# Questions on a Nanobody Interface: Reading Mutations Against a NUDIX Hydrolase

The target is a bacterial NUDIX hydrolase, and the binder is a nanobody numbered sequentially along its chain.

Target sequence: MYIAAYLVLIKDGKILLSKRKDTGYQDGNFSLVSGHFDGAETAKQCIIREAKEEANIKLTLDATNEVHVLHQLCPDKEYMGVFLKTDYWSGTIENLKPDKCDELTWFDLDNLPSNMVPEISSALENIKNGIFYSEFGW

Starting nanobody, the first baseline: QVQLVETGGGLVQAGGSLRLSCATSGFTSNILFSGWYRQAPGKERELVASIFYNGRTNYADSVKGRFTISRDNAKNTISLEMNSLKPDDTAVYYCNIEPLTDGGADNWGQGTQVTVSS

A model of the two together, with the target as the first chain:
């Protein structure tokens, strides 16, 4: 079983999406800045670390909050995904992992790309509707 | 107030090694990561190595395989082991830290000069 953290970063009605590249899963489709827990860290610590490492985004513990939990079943893996939204962030966004990410791009929340990673699209819809917990792939 | 003191620089021949050390004090909580930066004359300061609170490290492409960052939390020190040095590594080297909370260090130490001769 794996645990991952996902960044819901919204600015001026737009959300930051990350296009997967050469990962072996859903490549060519948009997901979020995210990563697996390294162990001995909280969801807030994980997403703060991943945001800095992948995108040069500075988050803080006091401005970053859990908004959704996704329990996902894949053919060969089971995931718990924690989605975190931030009230404040800084930094100049930069694609720091170009081997695994094709682009970091802002999209209108009301006009997301058609090629979303399906579970991420589902989670974002549930977040919009105020649903804290959802299941995908069961 | 965070205090940062870099030591260990000097003049070294190409292919040589140096070990830099950074004493940190006045920083008392939740560190996101620690980094070594360098600034050559006329250039901007750049991050060359970093280590996160959980031990994950990252390196600039120009130093991968040659530099190693480490942190000793008990001694409040950050180290940079520099091997196979090149003239292009010549710079003033600085350390710094970023917190998980707002209000981290906003000042730099004096740095330590590294000069690599051909």
């Amino acid at each position: 079983m794996y645990i991952a953290a996902y960044l819901v970063l919204i600015k001026d009605g737009k959300i930051l999406l990350s296009k997967r590249k050469d990962t072996g899963y859903q490549d060519g489709n948009f997901s979020l800045v995210s990563g697996h827990f390294d162990g001995a860290e909280t969801a807030k610590q994980c997403i703060i670390r991943e945001a800095k490492e992948e995108a040069n985004i500075k988050l803080t513990l006091d401005a970053t909050n859990e908004v959704h939990v996704l329990h996902q079943l894949c053919p060969d893996k089971e995931y718990m995904g924690v989605f975190l939204k931030t009230d404040y962030w800084s930094g100049t966004i930069e694609n720091l992992k170009p081997d695994k990410c094709d682009e970091l791009t802002w999209f209108d929340l009301d006009n997301l790309p058609s090629n979303m990673v399906p579970e991420i699209s589902s989670a974002l819809e549930n977040i919009k509707n105020g649903i804290f917990y959802s299941e995908f792939g069961w | 107030q965070v205090q940062l003191v870099e030591t260990g620089g000097g003049l070294v021949q190409a292919g040589g090694s140096l070990r830099l050390s950074c004493a940190t004090s006045g920083f008392t909580s939740n560190i996101l990561f620690s980094g070594w930066y360098r600034q050559a004359p006329g250039k901007e300061r750049e991050l060359v190595a970093s280590i996160f609170y959980n031990g994950r490290t990252n390196y600039a492409d120009s130093v991968k395989g040659r530099f190693t960052i480490s942190r000793d939390n008990a001694k409040n020190t950050i180290s940079l082991e520099m091997n196979s040095l090149k003239p292009d590594d010549t710079a003033v080297y600085y350390c710094n830290i970023e917190p998980l909370t707002d209000g981290g260090a906003d000042n730099w130490g004096q740095g330590t000069q590294v000069t690599v001769s051909s």

Every structure here is a computed model, and every change in binding is a model's forecast rather than a laboratory observation.

## CDR2 and CDR3 beside the Lys52 helix

Explain what Phe52Asn/Glu98Ile does to the binding of the binder.

It is predicted to impair binding, so the baseline stays as it is. In the baseline, Phe52 in CDR2 packs against the target's Arg49, Lys52 and Glu53, while Glu98 in CDR3 forms a salt bridge with target Lys52. The model cannot place either replacement with confidence. A likely reason is that asparagine offers less nonpolar surface than phenylalanine and isoleucine cannot pair with a lysine's charge, though the two effects are not separated here.

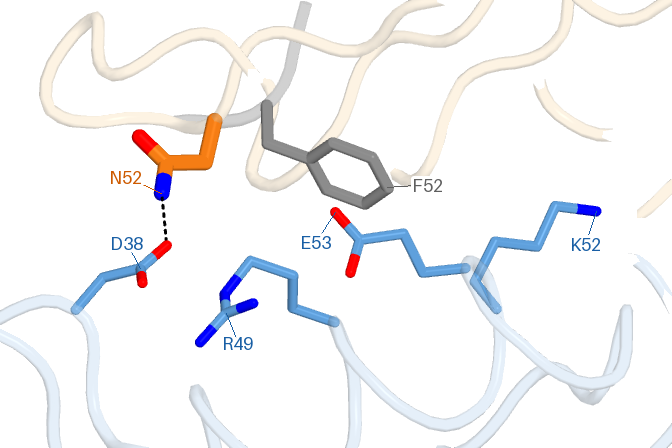
Close-up of Phe52Asn in orange over the old side chain in gray, with target residues Asp38, Arg49, Lys52 and Glu53 in blue. Throughout, dashed lines are the polar contacts of just the one model drawn; some don't hold up in repeat predictions, and the text doesn't count them.

Gain, loss or no change from Asp106Tyr?

Loss, according to the prediction, and the baseline is kept. Asp106 lies in CDR3 and has no steady contact with the target. The tyrosine that replaces it is not placed reliably either. The contacts therefore do not explain the result; all they show is that a position without a visible partner can still be sensitive.

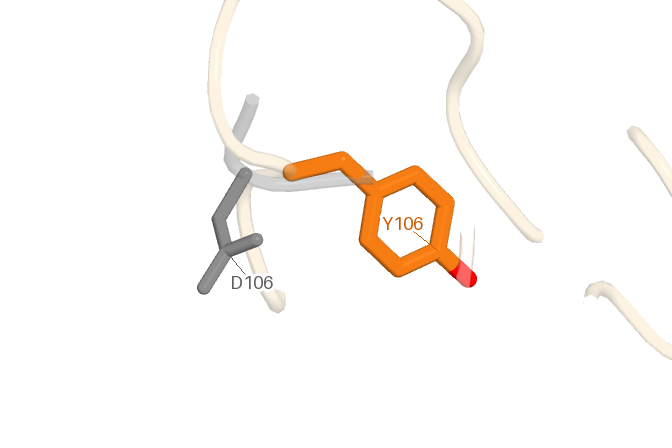
Close-up of Asp106Tyr, with no target residue close enough to be drawn.

In a hypothetical where the baseline acquires Arg56Lys/Glu98Asp, which direction would binding move?

Downward, by the model's estimate, so neither mutation is carried forward. Arg56 in CDR2 forms salt bridges with target Asp38, Glu50 and Glu53 and packs on Glu53, despite the like charge of Arg49 nearby. Glu98 holds Lys52 through its own salt bridge. Both mutations preserve charge, yet neither new side chain has a dependable modelled position. Perhaps lysine's smaller charged group serves a cluster of acids less well than arginine's, but this pair cannot show which mutation does the harm.

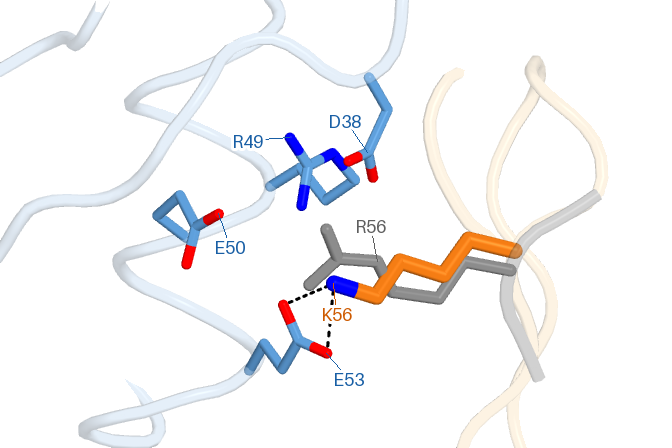
Close-up of Arg56Lys with target residues Asp38, Arg49, Glu50 and Glu53.

Claim: the Glu98Arg/Asp102Asn variant and the baseline bind the target about equally. True or false?

False; the variant is predicted to bind far worse, and the baseline stands. Glu98 starts with a salt bridge to target Lys52, while Asp102, also in CDR3, only grazes target Thr60. Neither replacement is placed with confidence. The probable problem is charge: arginine at 98 would put a positive group where the baseline has a negative one facing a lysine. Any share owed to Asp102Asn remains unknown.

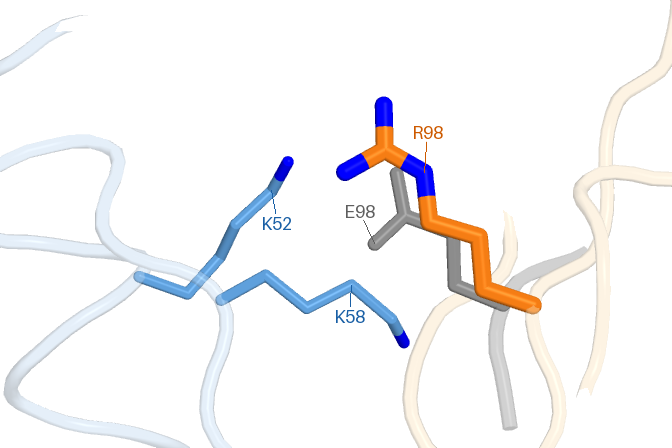
Close-up of Glu98Arg, laid onto the earlier design's pose, with target residues Lys52 and Lys58.

## Tyr53 and its neighbours

Does Tyr53Leu strengthen how the binder holds onto the target?

No, binding is predicted to get weaker, and Tyr53 stays in the baseline. This CDR2 tyrosine hydrogen-bonds to target Glu41 and to the backbone of target Gln45, and it packs on Gln45 and Arg49. The model has no trustworthy position for the leucine. Leucine is nonpolar, so its side chain cannot replace those hydrogen bonds, which may account for the loss.

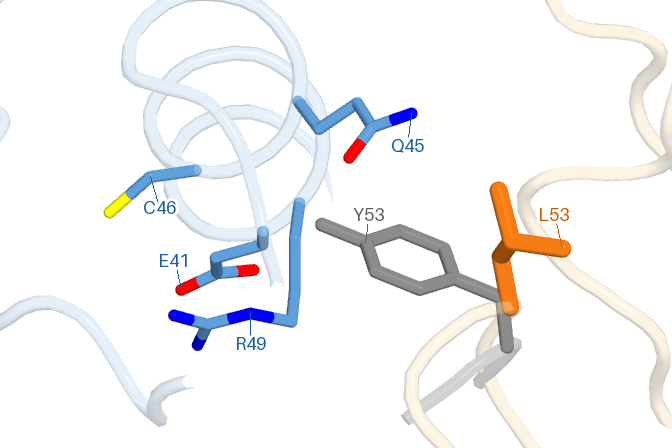
Close-up of Tyr53Leu with target residues Glu41, Gln45, Cys46 and Arg49.

Would you please tell me where the Asn54Gln/Arg56Lys variant stands relative to the baseline in terms of binding the target?

Far behind it, the model predicts, so the baseline is unchanged. Both positions are in CDR2. Asn54 hydrogen-bonds to target Asp38, and Arg56 joins the same aspartate, along with Glu50 and Glu53, through salt bridges. The poses of the new glutamine and lysine are both uncertain. Glutamine keeps the amide but is longer, so it may not fit the same spot; the pair leaves open how much each mutation costs.

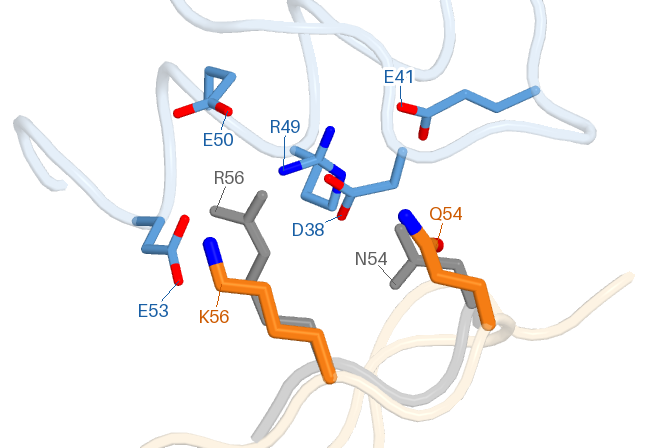
Close-up of Arg56Lys and Asn54Gln, laid onto the earlier design's pose, with target residues Asp38, Glu41, Arg49, Glu50 and Glu53.

Explain what Tyr53Asp does to the binding of the binder.

It is expected to impair binding, and the baseline again keeps its tyrosine. What is at stake is the same set of contacts: hydrogen bonds to Glu41 and the Gln45 backbone, and packing on Gln45 and Arg49. The aspartate is not confidently placed. It is polar, unlike leucine, but it lacks the aromatic ring and would bring negative charge towards Glu41, a plausible source of repulsion.

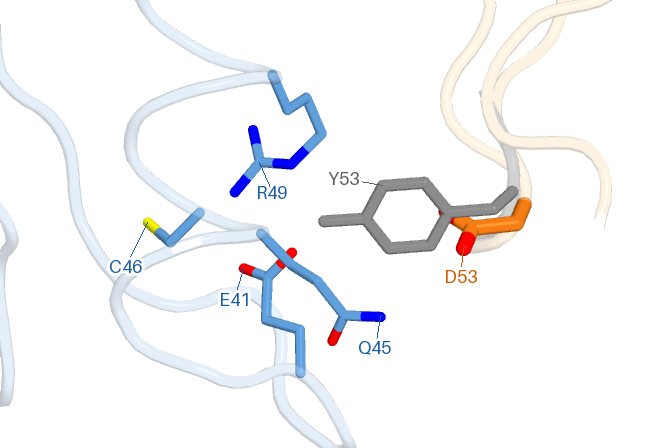
Close-up of Tyr53Asp, laid onto the earlier design's pose, with target residues Glu41, Gln45, Cys46 and Arg49.

Gain, loss or no change from Arg56Gln/Leu100Gly?

A large loss, by prediction, and the candidate is set aside. Arg56 supplies the salt bridges to Asp38, Glu50 and Glu53. Leu100, in CDR3, packs on target Ile48 and Leu61 and shares a backbone-to-backbone hydrogen bond with Leu61. Neither new residue gets a clear modelled position. Glutamine has no charge and glycine has no side chain to pack, so both halves could contribute, in proportions this test cannot divide.

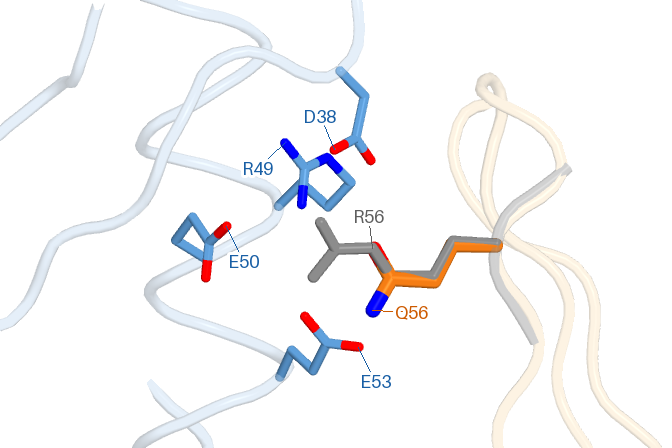
Close-up of Arg56Gln, laid onto the earlier design's pose, with target residues Asp38, Arg49, Glu50 and Glu53.

## The tip of CDR3 near Ile48 and Leu61

In a hypothetical where the baseline acquires Pro99Gly/Thr101Asp, which direction would binding move?

Upward, the model predicts, and both mutations enter the baseline. Before the change, the backbone of Pro99 hydrogen-bonds to target Lys58, while Thr101 lightly touches Lys58, Thr60 and Leu61. Afterwards Gly99 has no steady contact, and Asp101 only brushes Thr60 and Leu61. These contacts do not explain the gain. Glycine may let the loop settle differently, but that is a guess, and the credit belongs to the pair.

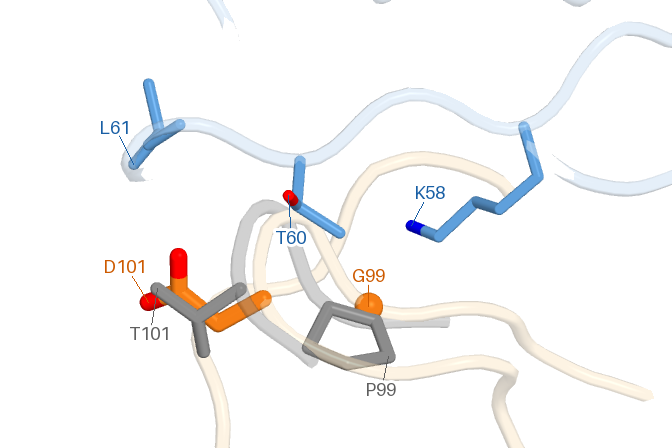
Close-up of Thr101Asp and Pro99Gly with target residues Lys58, Thr60 and Leu61.

Claim: the Asn54Asp/Leu100Ile variant and the baseline bind the target about equally. True or false?

False; the variant is predicted to bind far worse, so the baseline keeps Asn54 and Leu100. Asn54 hydrogen-bonds to target Asp38, and Leu100 packs on target Ile48. The model is unsure of both replacements. Isoleucine is still nonpolar and similar in size, whereas aspartate would set a negative charge near Asp38. That makes Asn54Asp the likelier culprit, without proving it.

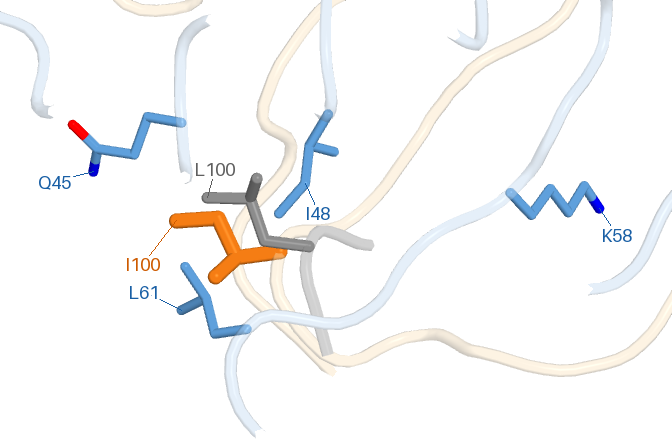
Close-up of Leu100Ile with target residues Gln45, Ile48, Lys58 and Leu61.

Does Leu32Ala/Leu100Phe strengthen how the binder holds onto the target?

Yes, it is predicted to strengthen binding, and both mutations join the baseline. Leu32 in CDR1 packs on target Ile48, Arg49 and Lys52; Ala32 makes no steady contact. Leu100 packs on Ile48 alone, whereas Phe100 packs on Gln45, Ile48 and Leu61 and has a backbone-to-backbone hydrogen bond with Leu61. Arg56 also gains packing on Arg49, while Tyr53 loses its bond to the Gln45 backbone. The larger aromatic ring at 100 probably outweighs what is given up at 32, although the two were tested only together.

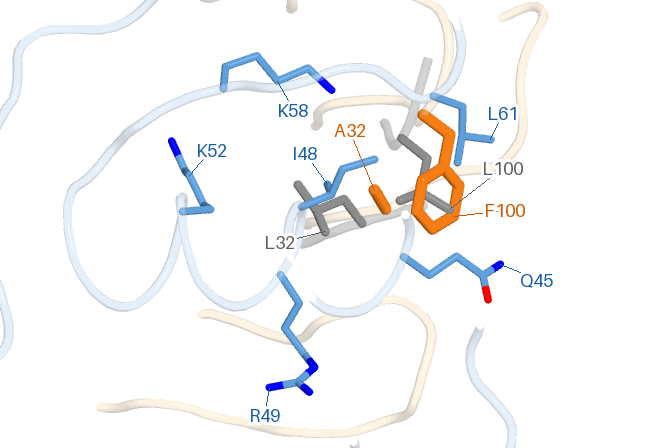
Close-up of Leu100Phe and Leu32Ala with target residues Gln45, Ile48, Arg49, Lys52, Lys58 and Leu61.

## CDR2 along the helix, with CDR3 alongside

Would you please tell me where the Phe52Trp/Glu98Gln variant stands relative to the baseline in terms of binding the target?

Far behind, in the model's view, and the baseline does not change. Trp52 keeps Phe52's packing on Arg49, Lys52 and Glu53, and adds packing on Ile48 and a hydrogen bond to Glu53. Gln98 keeps packing on Lys58 but loses Glu98's packing on Lys52 and its salt bridge there. Elsewhere, Arg56 loses its salt bridge with Glu50 and Asn58 its packing on Glu53. Losing the charge at 98 may matter, but the size of the drop is not fully explained.

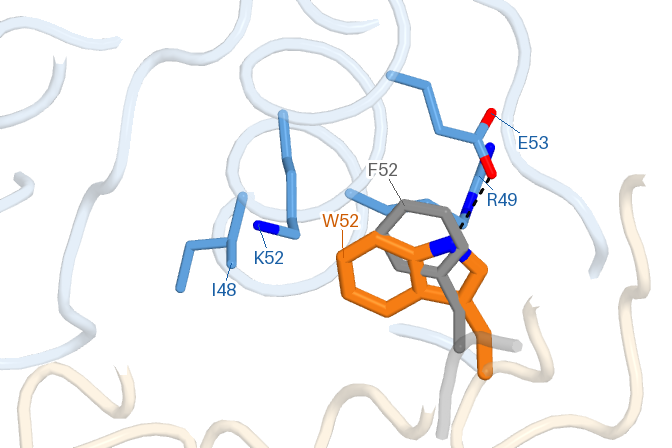
Close-up of Phe52Trp with target residues Ile48, Arg49, Lys52 and Glu53.

Explain what Phe52Ser does to the binding of the binder.

It is predicted to impair binding severely, and Phe52 remains in the baseline. The phenylalanine packs on target Arg49, Lys52 and Glu53; the serine has no well-defined modelled position. Serine is small and polar, so the loss of a broad aromatic surface is the natural inference. Here the mutation stands alone, so the predicted cost belongs to position 52.

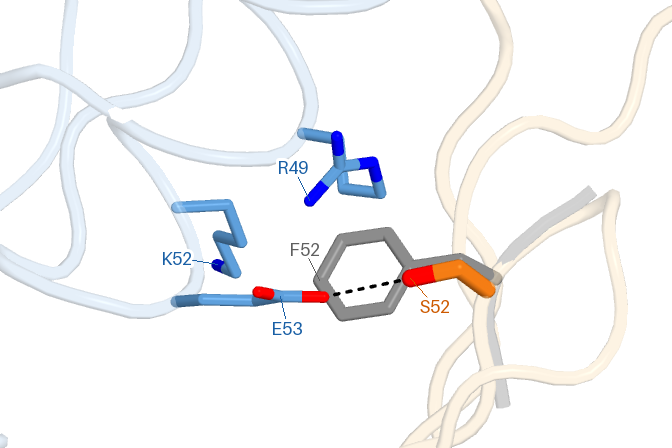
Close-up of Phe52Ser with target residues Arg49, Lys52 and Glu53.

Gain, loss or no change from Asn54Asp/Asp102Ser?

A large predicted loss, which leaves the baseline in place. Asn54 gives up its hydrogen bond to Asp38; Asp54 forms a salt bridge with target Arg49 but sits near the like charge of Glu41. Asp102 gives up a backbone hydrogen bond to Lys58, while Ser102 hydrogen-bonds to target Asp62 and packs on Tyr88. Arg56 also loses its salt bridge with Glu50 and its packing on Glu53. Repulsion around Asp54 is a reasonable suspect, but the two mutations are not separated.

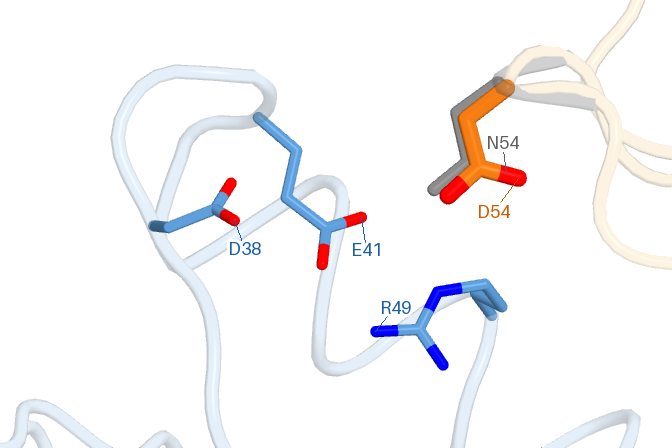
Close-up of Asn54Asp with target residues Asp38, Glu41 and Arg49.

In a hypothetical where the baseline acquires Arg56Leu/Glu98Tyr, which direction would binding move?

Sharply downward, the prediction says, so both charged residues stay. Arg56 pairs with Asp38, Glu50 and Glu53 and packs on Arg49 and Glu53. Glu98 pairs with Lys52 and packs on Lys52 and Lys58. The model places neither replacement with confidence. Leucine and tyrosine carry no charge to form these salt bridges, which probably hurts, though the balance between the two sites is unknown.

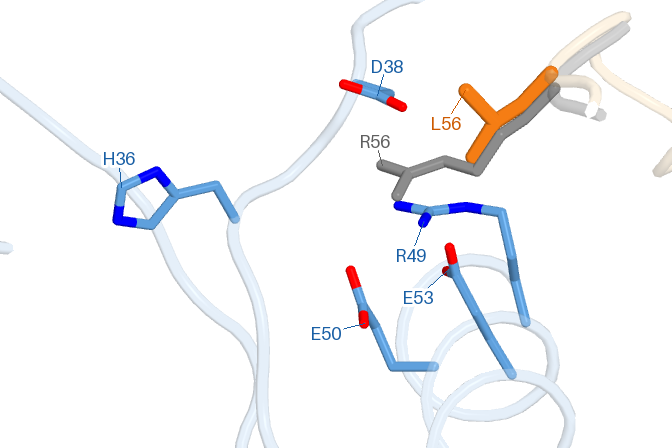
Close-up of Arg56Leu with target residues His36, Asp38, Arg49, Glu50 and Glu53.

## The two lysines and the acidic cluster

Claim: the Glu98Phe/Gly99Arg variant and the baseline bind the target about equally. True or false?

True, about equally, as far as the model can tell; the baseline is retained. Glu98 packs on Lys52 and Lys58 and has a salt bridge with Lys52. Phe98 loses that bridge but keeps the packing and extends it to Ile48. Gly99's backbone hydrogen bond to Lys58 disappears, and Arg99 has no steady contact. Extra nonpolar packing may offset the lost polar contacts.

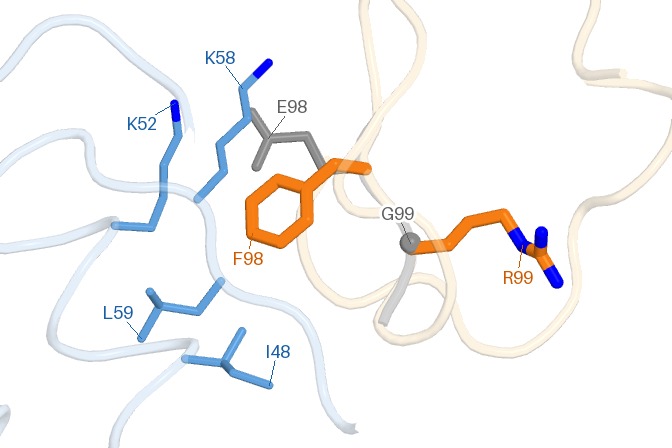
Close-up of Glu98Phe and Gly99Arg with target residues Ile48, Lys52, Lys58 and Leu59.

Does Tyr53Ala/Arg56Trp strengthen how the binder holds onto the target?

No, binding is predicted to become much weaker, and the baseline keeps both residues. Tyr53 hydrogen-bonds to Glu41 and packs on Glu41 and Gln45, while Arg56 has its salt bridges to Asp38, Glu50 and Glu53. Neither new side chain is reliably positioned. Alanine is too small to replace the tyrosine's contacts and tryptophan has no positive charge, so a combined loss seems likely.

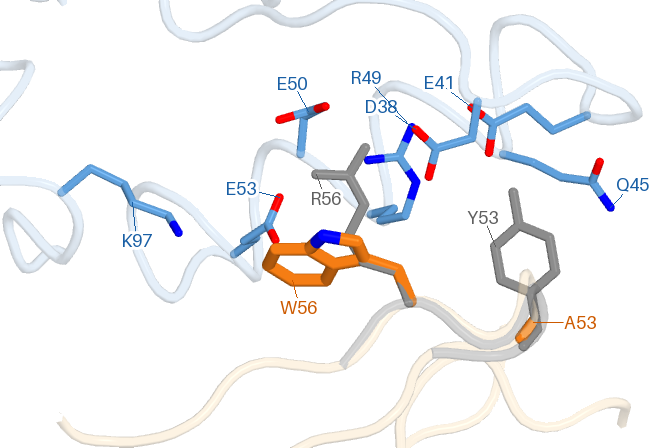
Close-up of Arg56Trp and Tyr53Ala, laid onto the earlier design's pose, with target residues Asp38, Glu41, Gln45, Arg49, Glu50, Glu53 and Lys97.

Would you please tell me where the Glu98Asp variant stands relative to the baseline in terms of binding the target?

Ahead of it, by prediction, and Asp98 is carried into the baseline. Glu98 has a salt bridge with Lys52 alone; Asp98 has one with both Lys52 and Lys58, and still packs on Lys58. Nearby, Asp102 gains a salt bridge with Lys58, and Asp101 packs on Leu61 though close to the like charge of Asp62. Arg56 loses its bridge to Glu50. The shorter acid probably suits the paired lysines better.

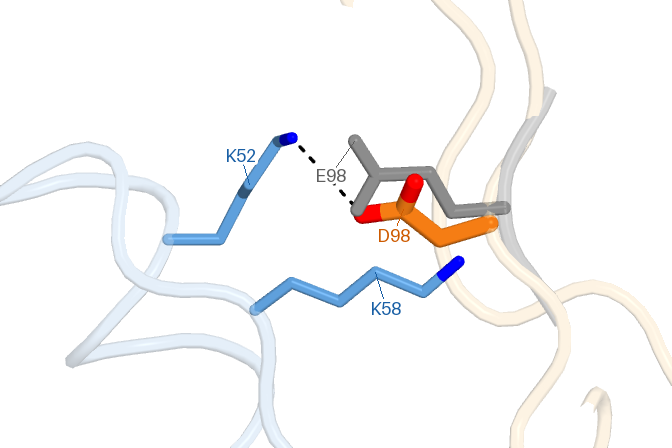
Close-up of Glu98Asp with target residues Lys52 and Lys58.

## The complete interface

The last baseline is the best design overall and is predicted to bind far better than the starting nanobody. It carries Leu32Ala, Glu98Asp, Pro99Gly, Leu100Phe and Thr101Asp.

Final nanobody: QVQLVETGGGLVQAGGSLRLSCATSGFTSNIAFSGWYRQAPGKERELVASIFYNGRTNYADSVKGRFTISRDNAKNTISLEMNSLKPDDTAVYYCNIDGFDDGGADNWGQGTQVTVSS

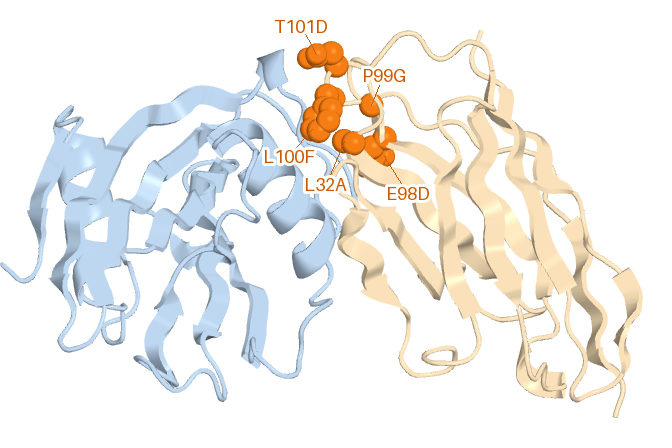
The whole final complex, with the target in pale blue, the binder in pale orange and the side chains that differ from the start as orange spheres.

## What this target wants from a binder

The predictions favor a CDR2 that meets the target's helix with both shape and charge. Position 52 favors phenylalanine: serine alone is costly, and asparagine and tryptophan also lose, though each in company. Position 53 favors tyrosine, which combines packing with a hydrogen bond to Glu41; leucine and aspartate each fail alone.

Position 56 appears to need arginine for the acids Asp38, Glu50 and Glu53. Lysine, glutamine, leucine and tryptophan all appear in losing candidates, but always with a partner mutation. Asparagine at 54 looks similarly valuable, with the same caution about glutamine and aspartate.

In CDR3, position 98 favors a short acid facing Lys52 and Lys58. Aspartate wins alone in the later baseline, although it loses earlier beside Arg56Lys. Arginine there is a poor prospect, while phenylalanine holds level when paired with Gly99Arg. Position 100 favors a large aromatic side chain against Gln45, Ile48 and Leu61, with the credit shared with Leu32Ala. Glycine at 99 and aspartate at 101 are favored as a pair, for reasons the contacts leave unclear.

The things to avoid are negative charge at 53 or 54, near Asp38 and Glu41; positive charge at 98, near the lysines; and small polar replacements for Phe52. Asp106 is also best left alone, even though it has no steady contact with the target.